Student: An arginine sits on a loop of this target, right beside a phenylalanine, so a positive charge and an aromatic ring share one patch. The protein is the copper chaperone PCu(A)C from Taylorella, and the binder is a nanobody.

The target sequence is: MTQCWIRLFPSDRFSALYFDIKNNSKSETAYVVGVSSEKFGVADLHETYTSEDTLVGMRSVDWVEVPPQSTVNFKSGGYHVMLSKHEVKVGDEIEFNVKLSNDKSKSFSCKANDVKATTY

The starting nanobody is: EVQLVESGGGLVQPGGSLRLSCTTSTSLSLIADIGWYRQAPGKQRELVASIWPSDSASYADSMKGRFTISRDNARNTVFLEMNNLTTEDTAVYYCNALAVDRNGNYYDYWGQGTQVTVSS

Predicted structure:
Amino acid sequence: MTQCWIRLFPSDRFSALYFDIKNNSKSETAYVVGVSSEKFGVADLHETYTSEDTLVGMRSVDWVEVPPQSTVNFKSGGYHVMLSKHEVKVGDEIEFNVKLSNDKSKSFSCKANDVKATTY
Amino acid sequence: EVQLVESGGGLVQPGGSLRLSCTTSTSLSLIADIGWYRQAPGKQRELVASIWPSDSASYADSMKGRFTISRDNARNTVFLEMNNLTTEDTAVYYCNALAVDRNGNYYDYWGQGTQVTVSS
Repeated sequence: MTQCWIRLFPSDRFSALYFDIKNNSKSETAYVVGVSSEKFGVADLHETYTSEDTLVGMRSVDWVEVPPQSTVNFKSGGYHVMLSKHEVKVGDEIEFNVKLSNDKSKSFSCKANDVKATTY
Repeated sequence: EVQLVESGGGLVQPGGSLRLSCTTSTSLSLIADIGWYRQAPGKQRELVASIWPSDSASYADSMKGRFTISRDNARNTVFLEMNNLTTEDTAVYYCNALAVDRNGNYYDYWGQGTQVTVSS
């Protein structure tokens, strides 16, 4: 089962994409190197990190490592994809393409949720 | 709490240029999306430009090619370079920041605004 969802912030700002990615290889590491969609012009990989503030820090990343026989969860407080300004509404289902380092990709259909949602 | 202080507004002739600054009380790394809105008398507040930790920027269509947003992490400052100004650009310009806490709650911070007046 593929889990992914979009957290919609105000429509004139950004949105966040979250998904789970599993690497079934016994020995090969996979890397998420990009995300694309026909609905969003810009999609950038980011990492959240803890700070002494109650607010979390955010920084861009060039890839996300998925070790052999592991699942990496893109979630609030961790990795996420920042999505550009859009006309997507709550309840819309949007197709994304997740690009991997081995030139393979995975397609996900993700549901858009209200900004109040923090998980599936 | 994030405090935002705008500066750089003023009176300018049509065709002129201005540079707005927004200085934050926190590291820009703690802010997911920061940018500029404007509100002219009798009009609704509208997005001008915003920028992410990745330096990806977004612009309203009417501002493309005339306005440039940038950030200086070392100074906790975001800039809006405005060129070829017309009387339609007369407005109060507000800095706005969006941040997230470790529980995934969303926070929206506004500056007090800086007046830009384009007049002969």

How do they meet?

Tutor: Every structure and outcome here is a computer prediction, not a measurement. Numbering runs sequentially along each chain, without an antibody scheme. That pair is the target's Arg13 and Phe14, met by the binder's Asp33 and Leu98. CDR2 lies against the target's Val42, Asp44 and Met82, while CDR1 and CDR3 make backbone hydrogen bonds with its Met58 and Val56. Each variant is built on the best design so far, the incumbent, and compared with it.

Student: What happens with valine in place of Trp52, arginine in place of Ser54 and glutamine in place of Leu98?

Tutor: The variant comes out far behind in the prediction, with no reliable pose. Trp52 covers the target's Phe14, Val42 and Met82, Ser54 hydrogen-bonds to its Asp44, and Leu98 rests on its Arg13 and Phe14. Shrinking one nonpolar contact and making another polar may be costly, but the three effects cannot be separated.

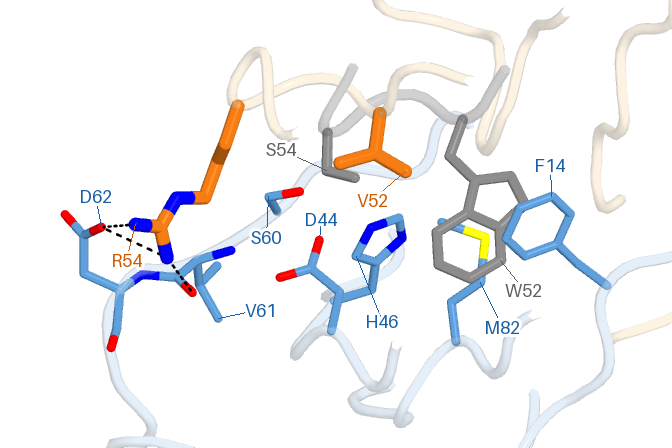
Valine at 52 and arginine at 54 near Phe14, Asp44 and Met82, with old side chains gray, new ones orange and target residues blue. Only one of the repeated predictions is pictured each time, with dashes for its possible hydrogen bonds; the description keeps to bonds found in a majority of the models.

Student: And methionine in place of Trp52, with isoleucine in place of Leu98?

Tutor: The modelled interface improves, and this becomes the incumbent. Met52 touches fewer target residues, keeping Val42, Met82 and Leu83, while Ile98 keeps leucine's partners. The backbone of binder Ser54 gains a hydrogen bond to target His46. Perhaps flexible methionine lets CDR2 settle closer, though either substitution could be responsible.

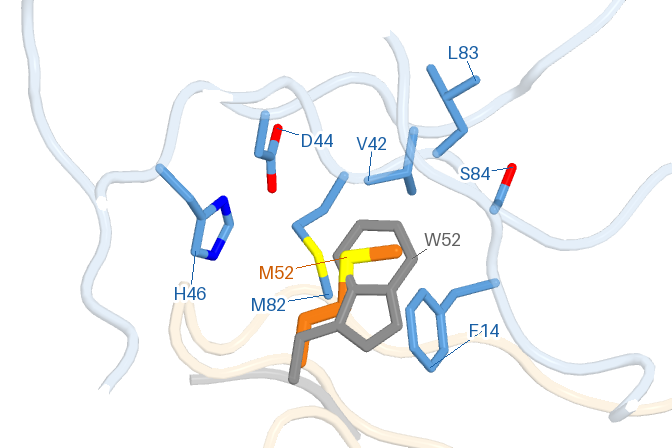
Methionine in place of Trp52, near the target's Val42, Met82 and Leu83.

Student: Proline in place of Met52, and tryptophan in place of Asn96?

Tutor: That pair is predicted to be very harmful, and no dependable complex emerges. Proline cannot match methionine's reach, and a bulky ring replaces the CDR3 amide that hydrogen-bonds to target Arg13. Either could spoil the fit.

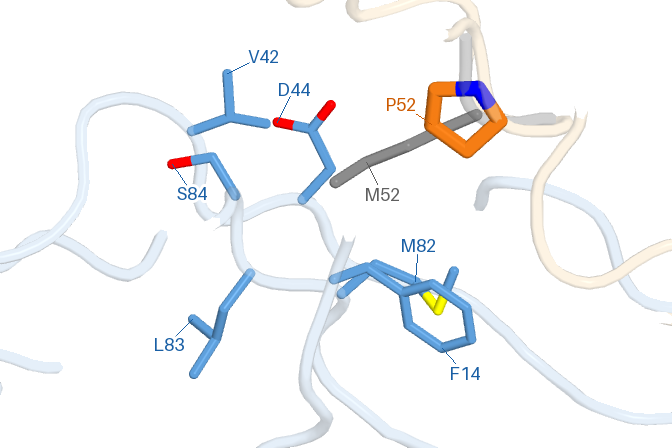
Proline in place of Met52, overlaid on the earlier pose near the target's Val42 and Met82.

Student: What about threonine in place of Ser29, phenylalanine in place of Leu30, leucine in place of Ile98 and serine in place of Arg102?

Tutor: It underperforms in silico. Thr29 and Leu98 preserve the old contacts. Phe30 leaves the target's Asp53 and Leu55 for its Tyr49, Ser51, Val56 and Gly57, and Ser102 lacks arginine's hydrogen bond to the backbone of target Asp53. A looser hold on that loop is one possible cause.

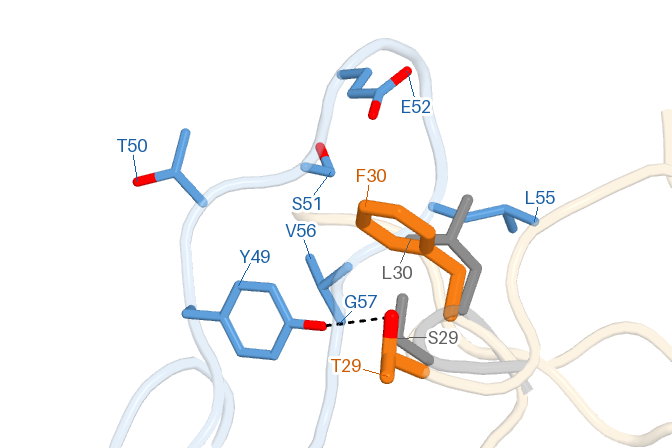
Phenylalanine at 30 and threonine at 29, near the target's Tyr49, Ser51 and Val56.

Student: Alanine in place of both Ser56 and Asn96, with glycine in place of Asp101?

Tutor: The modelled interface deteriorates sharply. Ala56 still touches target Val42 but has no hydroxyl for Asp44, and Ala96 gives up the hydrogen bonds to target Arg13. Position 101 hardly makes contact either way. A new salt bridge from binder Asp108 to Arg13 apparently does not compensate.

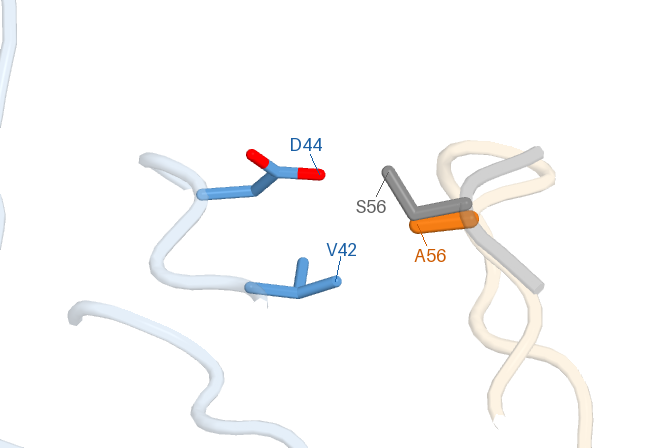
Alanine in place of Ser56, beside the target's Val42 and Asp44.

Student: Asparagine in place of Ser29, threonine in place of Ala99 and alanine in place of Val100?

Tutor: This variant is predicted to bind more weakly. Asn29 loses the hydrogen bond to target Tyr49, and Ala100 no longer reaches target Met58, while Thr99 stays against target Leu55. Both positions 29 and 100 keep their backbone bonds, but binder Arg102 loses its own to target Thr54.

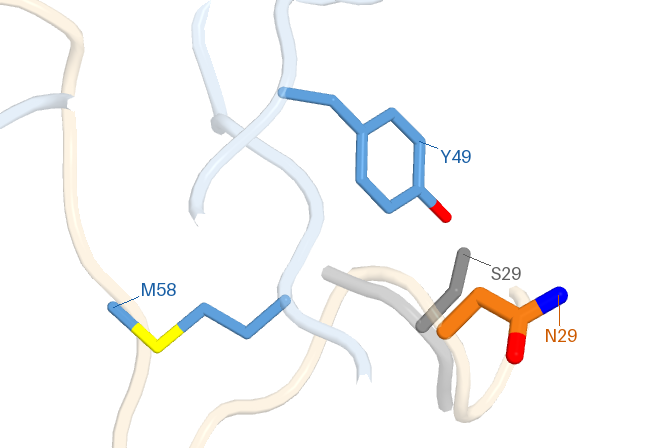
Asparagine in place of Ser29, with the target's Tyr49 and Met58.

Student: How does CDR1 take proline in place of Ala32 and alanine in place of Asp33?

Tutor: The design comes out behind in the prediction. Pro32 adds contact with target Met82, but Ala33 cannot form the salt bridge to target Arg13. Losing that charge partner is a plausible cost, although CDR2's contacts shift too.

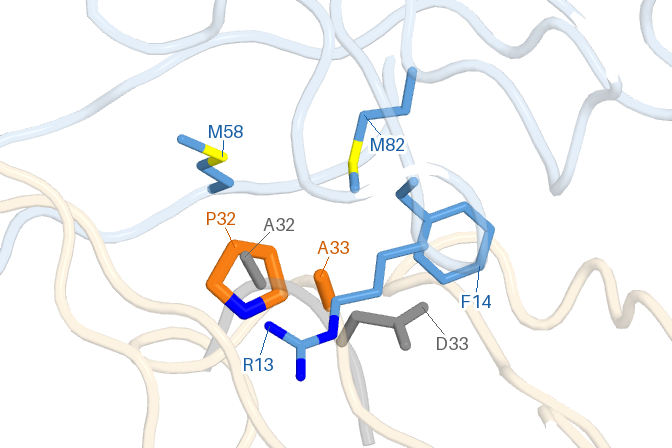
Proline at 32 and alanine at 33, near the target's Arg13, Phe14 and Met58.

Student: Serine in place of Asp33, phenylalanine in place of Met52 and isoleucine in place of Val100?

Tutor: These are predicted to be harmful together. Phe52 picks up target Phe14, and Ile100 adds packing against target Phe9 and Val56. Ser33 hydrogen-bonds to target Arg13 but is neutral, which again suggests that the salt bridge matters.

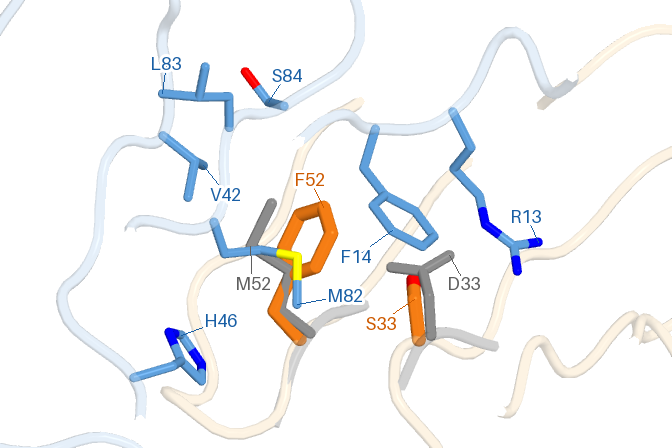
Phenylalanine at 52 and serine at 33, near the target's Arg13, Phe14 and Met82.

Student: Asparagine in place of Leu30, and isoleucine in place of Gly104?

Tutor: The incumbent stays, as this one underperforms in silico. Polar Asn30 only grazes the target's Asp53 and Leu55, where leucine packs. Ile104 lies against target Arg7 and Ser76, without glycine's backbone hydrogen bond to Arg7. Each arguably suits its surroundings less well.

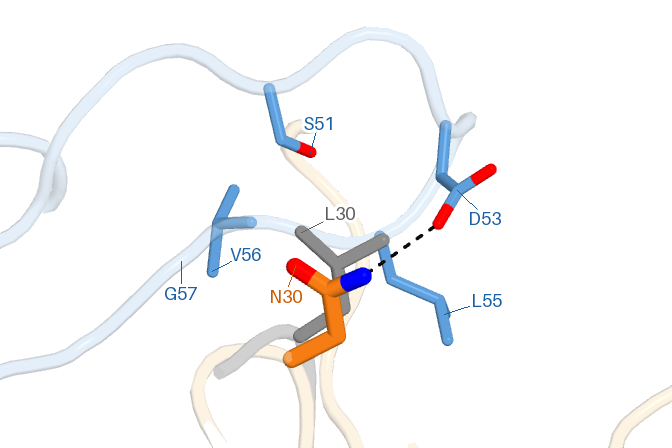
Asparagine in place of Leu30, near the target's Asp53, Leu55 and Val56.

Student: Phenylalanine in place of Met52, glycine in place of Asp55 and aspartate in place of Gly104?

Tutor: The set is predicted to be harmless, roughly level with the incumbent, which stays. Phe52 adds the target's Phe14 and Ser84, and binder position 55 has no lasting contact before or after. Asp104 forms a salt bridge with target Arg7 and a hydrogen bond to Ser76. The contacts do not explain why these additions bring no gain.

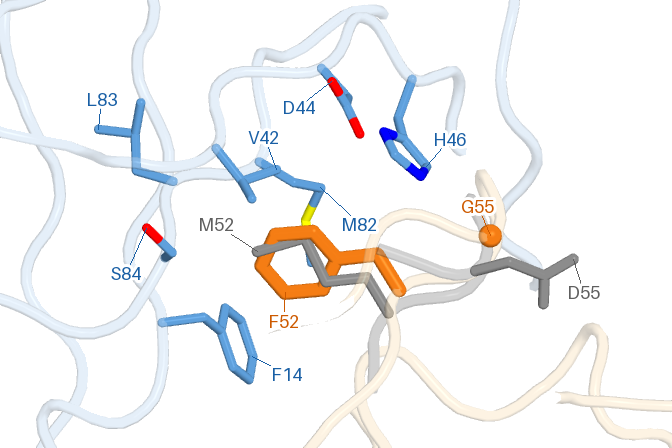
Phenylalanine at 52 and glycine at 55, with the target's Phe14, Val42 and Met82.

Student: Asparagine in place of both Ser29 and Val100, and glutamate in place of both Asp33 and Tyr106?

Tutor: This outperforms the incumbent in silico and replaces it. The longer Glu33 keeps the salt bridge to target Arg13 and also hydrogen-bonds to the backbone of Phe14. Glu106 trades packing on the target's Phe9, Pro10 and Val115 for another bridge to Arg13. The asparagines keep only backbone bonds, and binder Asn96 loses its hydrogen bonds to Arg13, so the paired carboxylates seem the likeliest benefit.

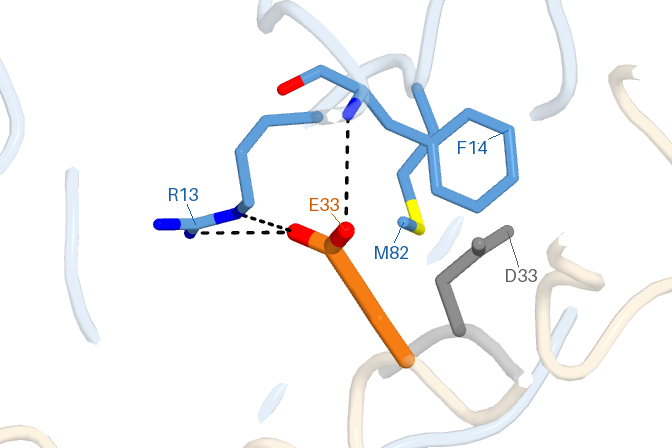
Glutamate in place of Asp33, beside the target's Arg13 and Phe14.

Student: What if two revert, with aspartate in place of Glu33 and valine in place of Asn100?

Tutor: Binding is predicted to be much weaker. Asp33 still bridges to target Arg13 but misses the Phe14 backbone, and the binder's framework residues Tyr37 and Leu47 lose target Asp12. Val100 keeps the backbone bond to target Val56 without regaining Met58. At least one of Glu33 and Asn100 matters in this background, and the contacts point to glutamate's reach.

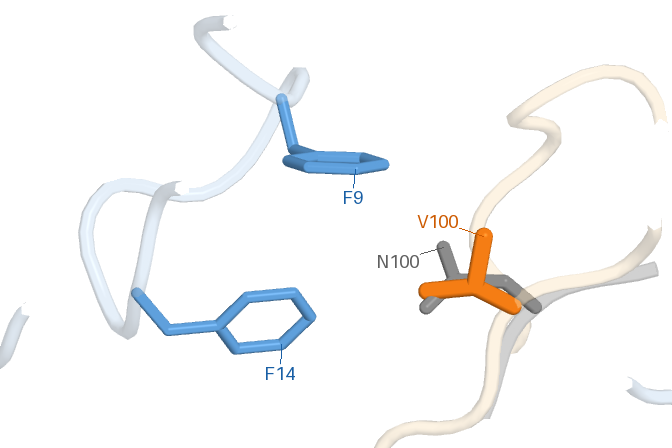
Valine in place of Asn100 near the target's Phe9 and Phe14, with the old binder overlaid on the new pose.

Student: Phenylalanine in place of Pro53, aspartate in place of Ser54, proline in place of Asp101 and lysine in place of Arg102?

Tutor: It falls far behind in the prediction and finds no convincing pose. Pro53 nestles among the target's His46, Met58, Arg59 and Met82, where a large ring may not fit, and Asp54 would bring a like charge to target Asp44. The CDR3 changes could also disturb Arg102's bonds to the target backbone.

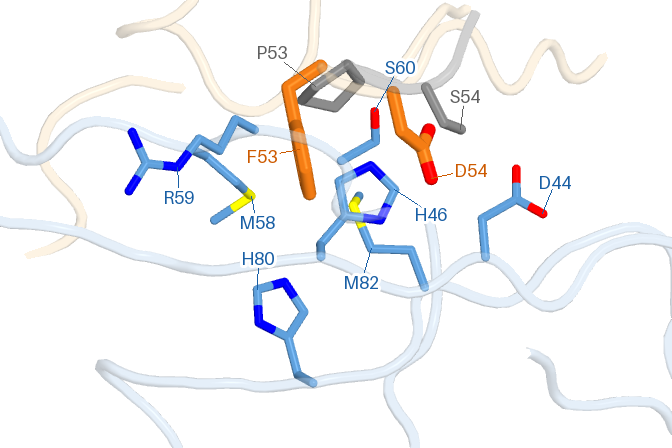
Phenylalanine at 53 and aspartate at 54, overlaid on the earlier pose near the target's Asp44, His46 and Met58.

Student: Threonine in place of both Ile51 and Glu106, valine in place of Pro53 and leucine in place of Ser56?

Tutor: The modelled interface deteriorates badly. Val53 loses the target's His46 and Met82, Leu56 exchanges the hydrogen bond to target Asp44 for nonpolar packing, and Thr106 drops its salt bridge to target Arg13. Position 51 remains marginal. The added packing seems a poor trade for those anchors.

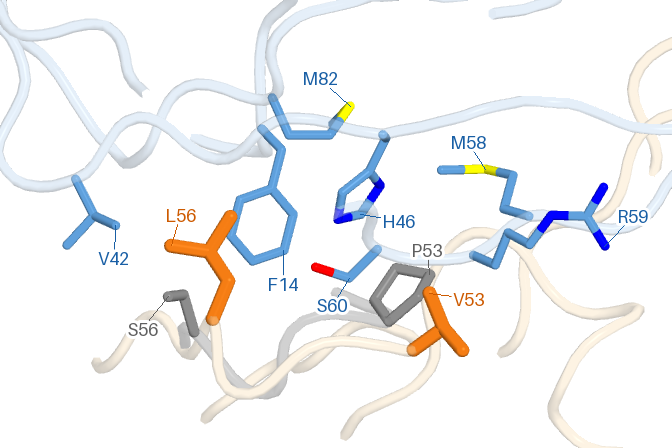
Valine at 53 and leucine at 56, near the target's Val42, Met58 and Met82.

Student: Proline in place of Asn29, glutamine in place of Met52, glycine in place of Ser58 and aspartate in place of Glu106?

Tutor: This underperforms heavily in silico, leaving no trustworthy pose. Proline has no backbone NH, which could upset the pairing with target Met58. Glutamine puts an amide on a largely nonpolar patch, glycine removes the side chain touching target Phe14, and aspartate may fall short of target Arg13. These remain conjectures.

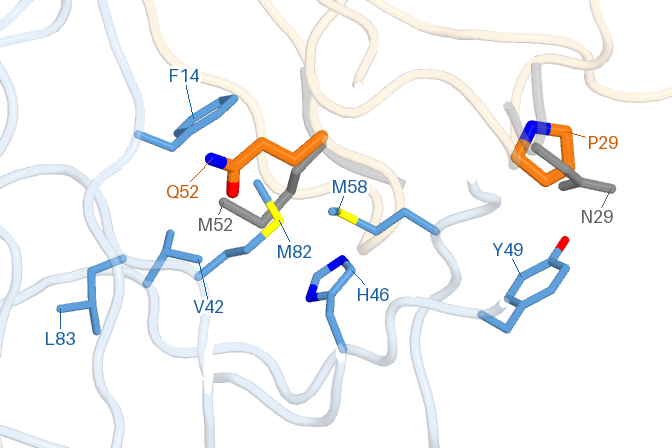
Glutamine at 52 and proline at 29, overlaid on the earlier pose near the target's Tyr49, Met58 and Met82.

Student: Glutamate in place of Asn29, tyrosine in place of Asn100 and aspartate in place of Gly104?

Tutor: It is predicted to bind more tightly and becomes the incumbent. Glu29 restores a hydrogen bond to target Tyr49. Tyr100 keeps the backbone bond to target Val56, lays its ring on Met58 and hydrogen-bonds to Arg13. Asp104, where glycine has no stable contact, engages target Arg7 and Ser76. It also appears in the earlier level variant, so its own share is uncertain.

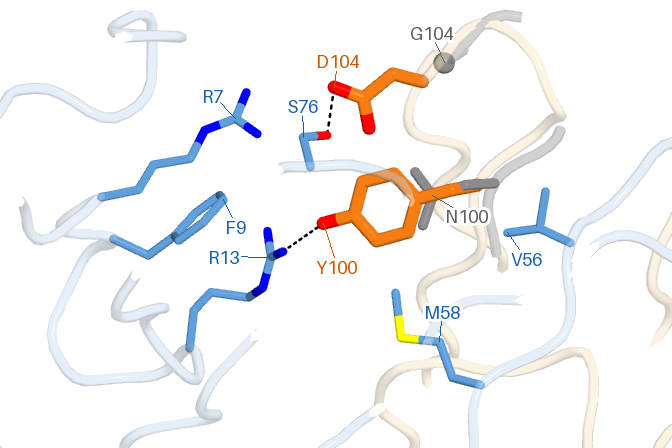
Tyrosine at 100 and aspartate at 104, with the target's Arg7, Arg13, Met58 and Ser76.

Student: Isoleucine in place of Leu30, phenylalanine in place of Ile98 and proline in place of Tyr100?

Tutor: The combination is predicted to be severely harmful, and its placement is uncertain. Proline removes tyrosine's ring and hydroxyl and may distort the backbone pairing with target Val56. Phe98 could crowd target Arg13, while Ile30 reshapes a side chain that rests on target Leu55.

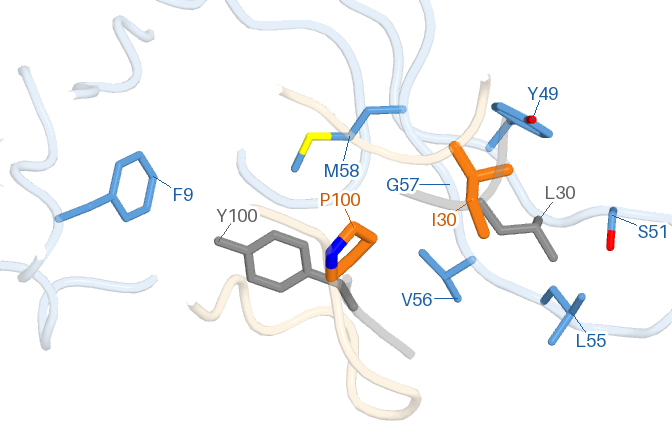
Proline at 100 and isoleucine at 30, overlaid on the earlier pose near the target's Leu55, Val56 and Met58.

Student: Arginine in place of Ser54, and aspartate in place of Ser56?

Tutor: That comes out far behind in the prediction, without a credible pose. Both serines hydrogen-bond to target Asp44. Arginine has a complementary charge but may be too long, and aspartate would probably be repelled.

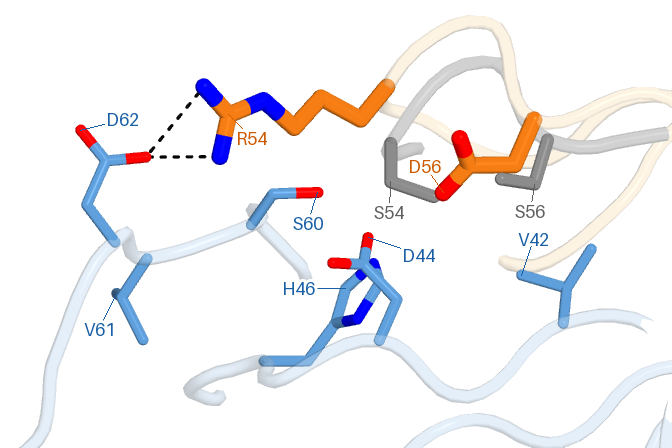
Arginine at 54 and aspartate at 56, near the target's Val42, Asp44 and His46.

Student: Which design is best overall?

Tutor: The one carrying Glu29, Glu33, Met52, Ile98, Tyr100, Asp104 and Glu106. It far outperforms the start in silico, with a confidently modelled interface.

Its sequence is: EVQLVESGGGLVQPGGSLRLSCTTSTSLELIAEIGWYRQAPGKQRELVASIMPSDSASYADSMKGRFTISRDNARNTVFLEMNNLTTEDTAVYYCNAIAYDRNDNEYDYWGQGTQVTVSS

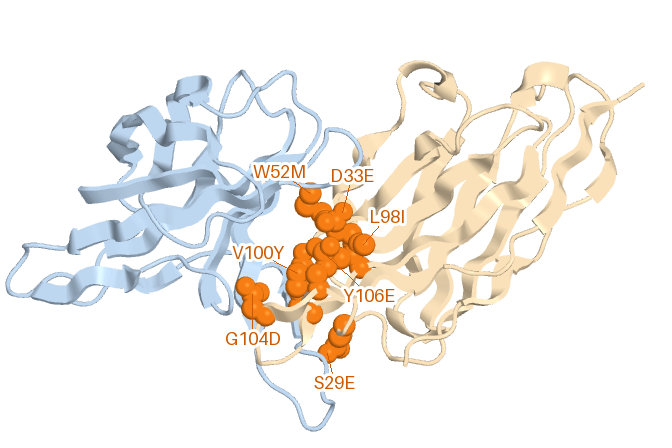
The final complex, with the target pale blue, the binder pale orange and side chains that differ from the start as orange spheres.

Student: So what does this target want from a binder?

Tutor: The predictions favor surrounding its Arg13 with glutamates at binder positions 33 and 106 and a tyrosine at 100, whose ring also covers target Met58. They favor methionine at 52 over the target's Phe14, Val42 and Met82, with phenylalanine tolerated in one combination, then proline at 53 and small hydroxyls at 54 and 56 for target Asp44. Positions 29 and 100 should keep their backbone pairing, with leucine at 30 against target Leu55. Carboxylates at 29 and 104 suit target Tyr49 and Arg7.

They disfavor a neutral residue at 33, small or polar residues at 52, replacing either serine beside Asp44, and new prolines in the binding loops. Since substitutions always come in groups, these preferences are inferred from combinations.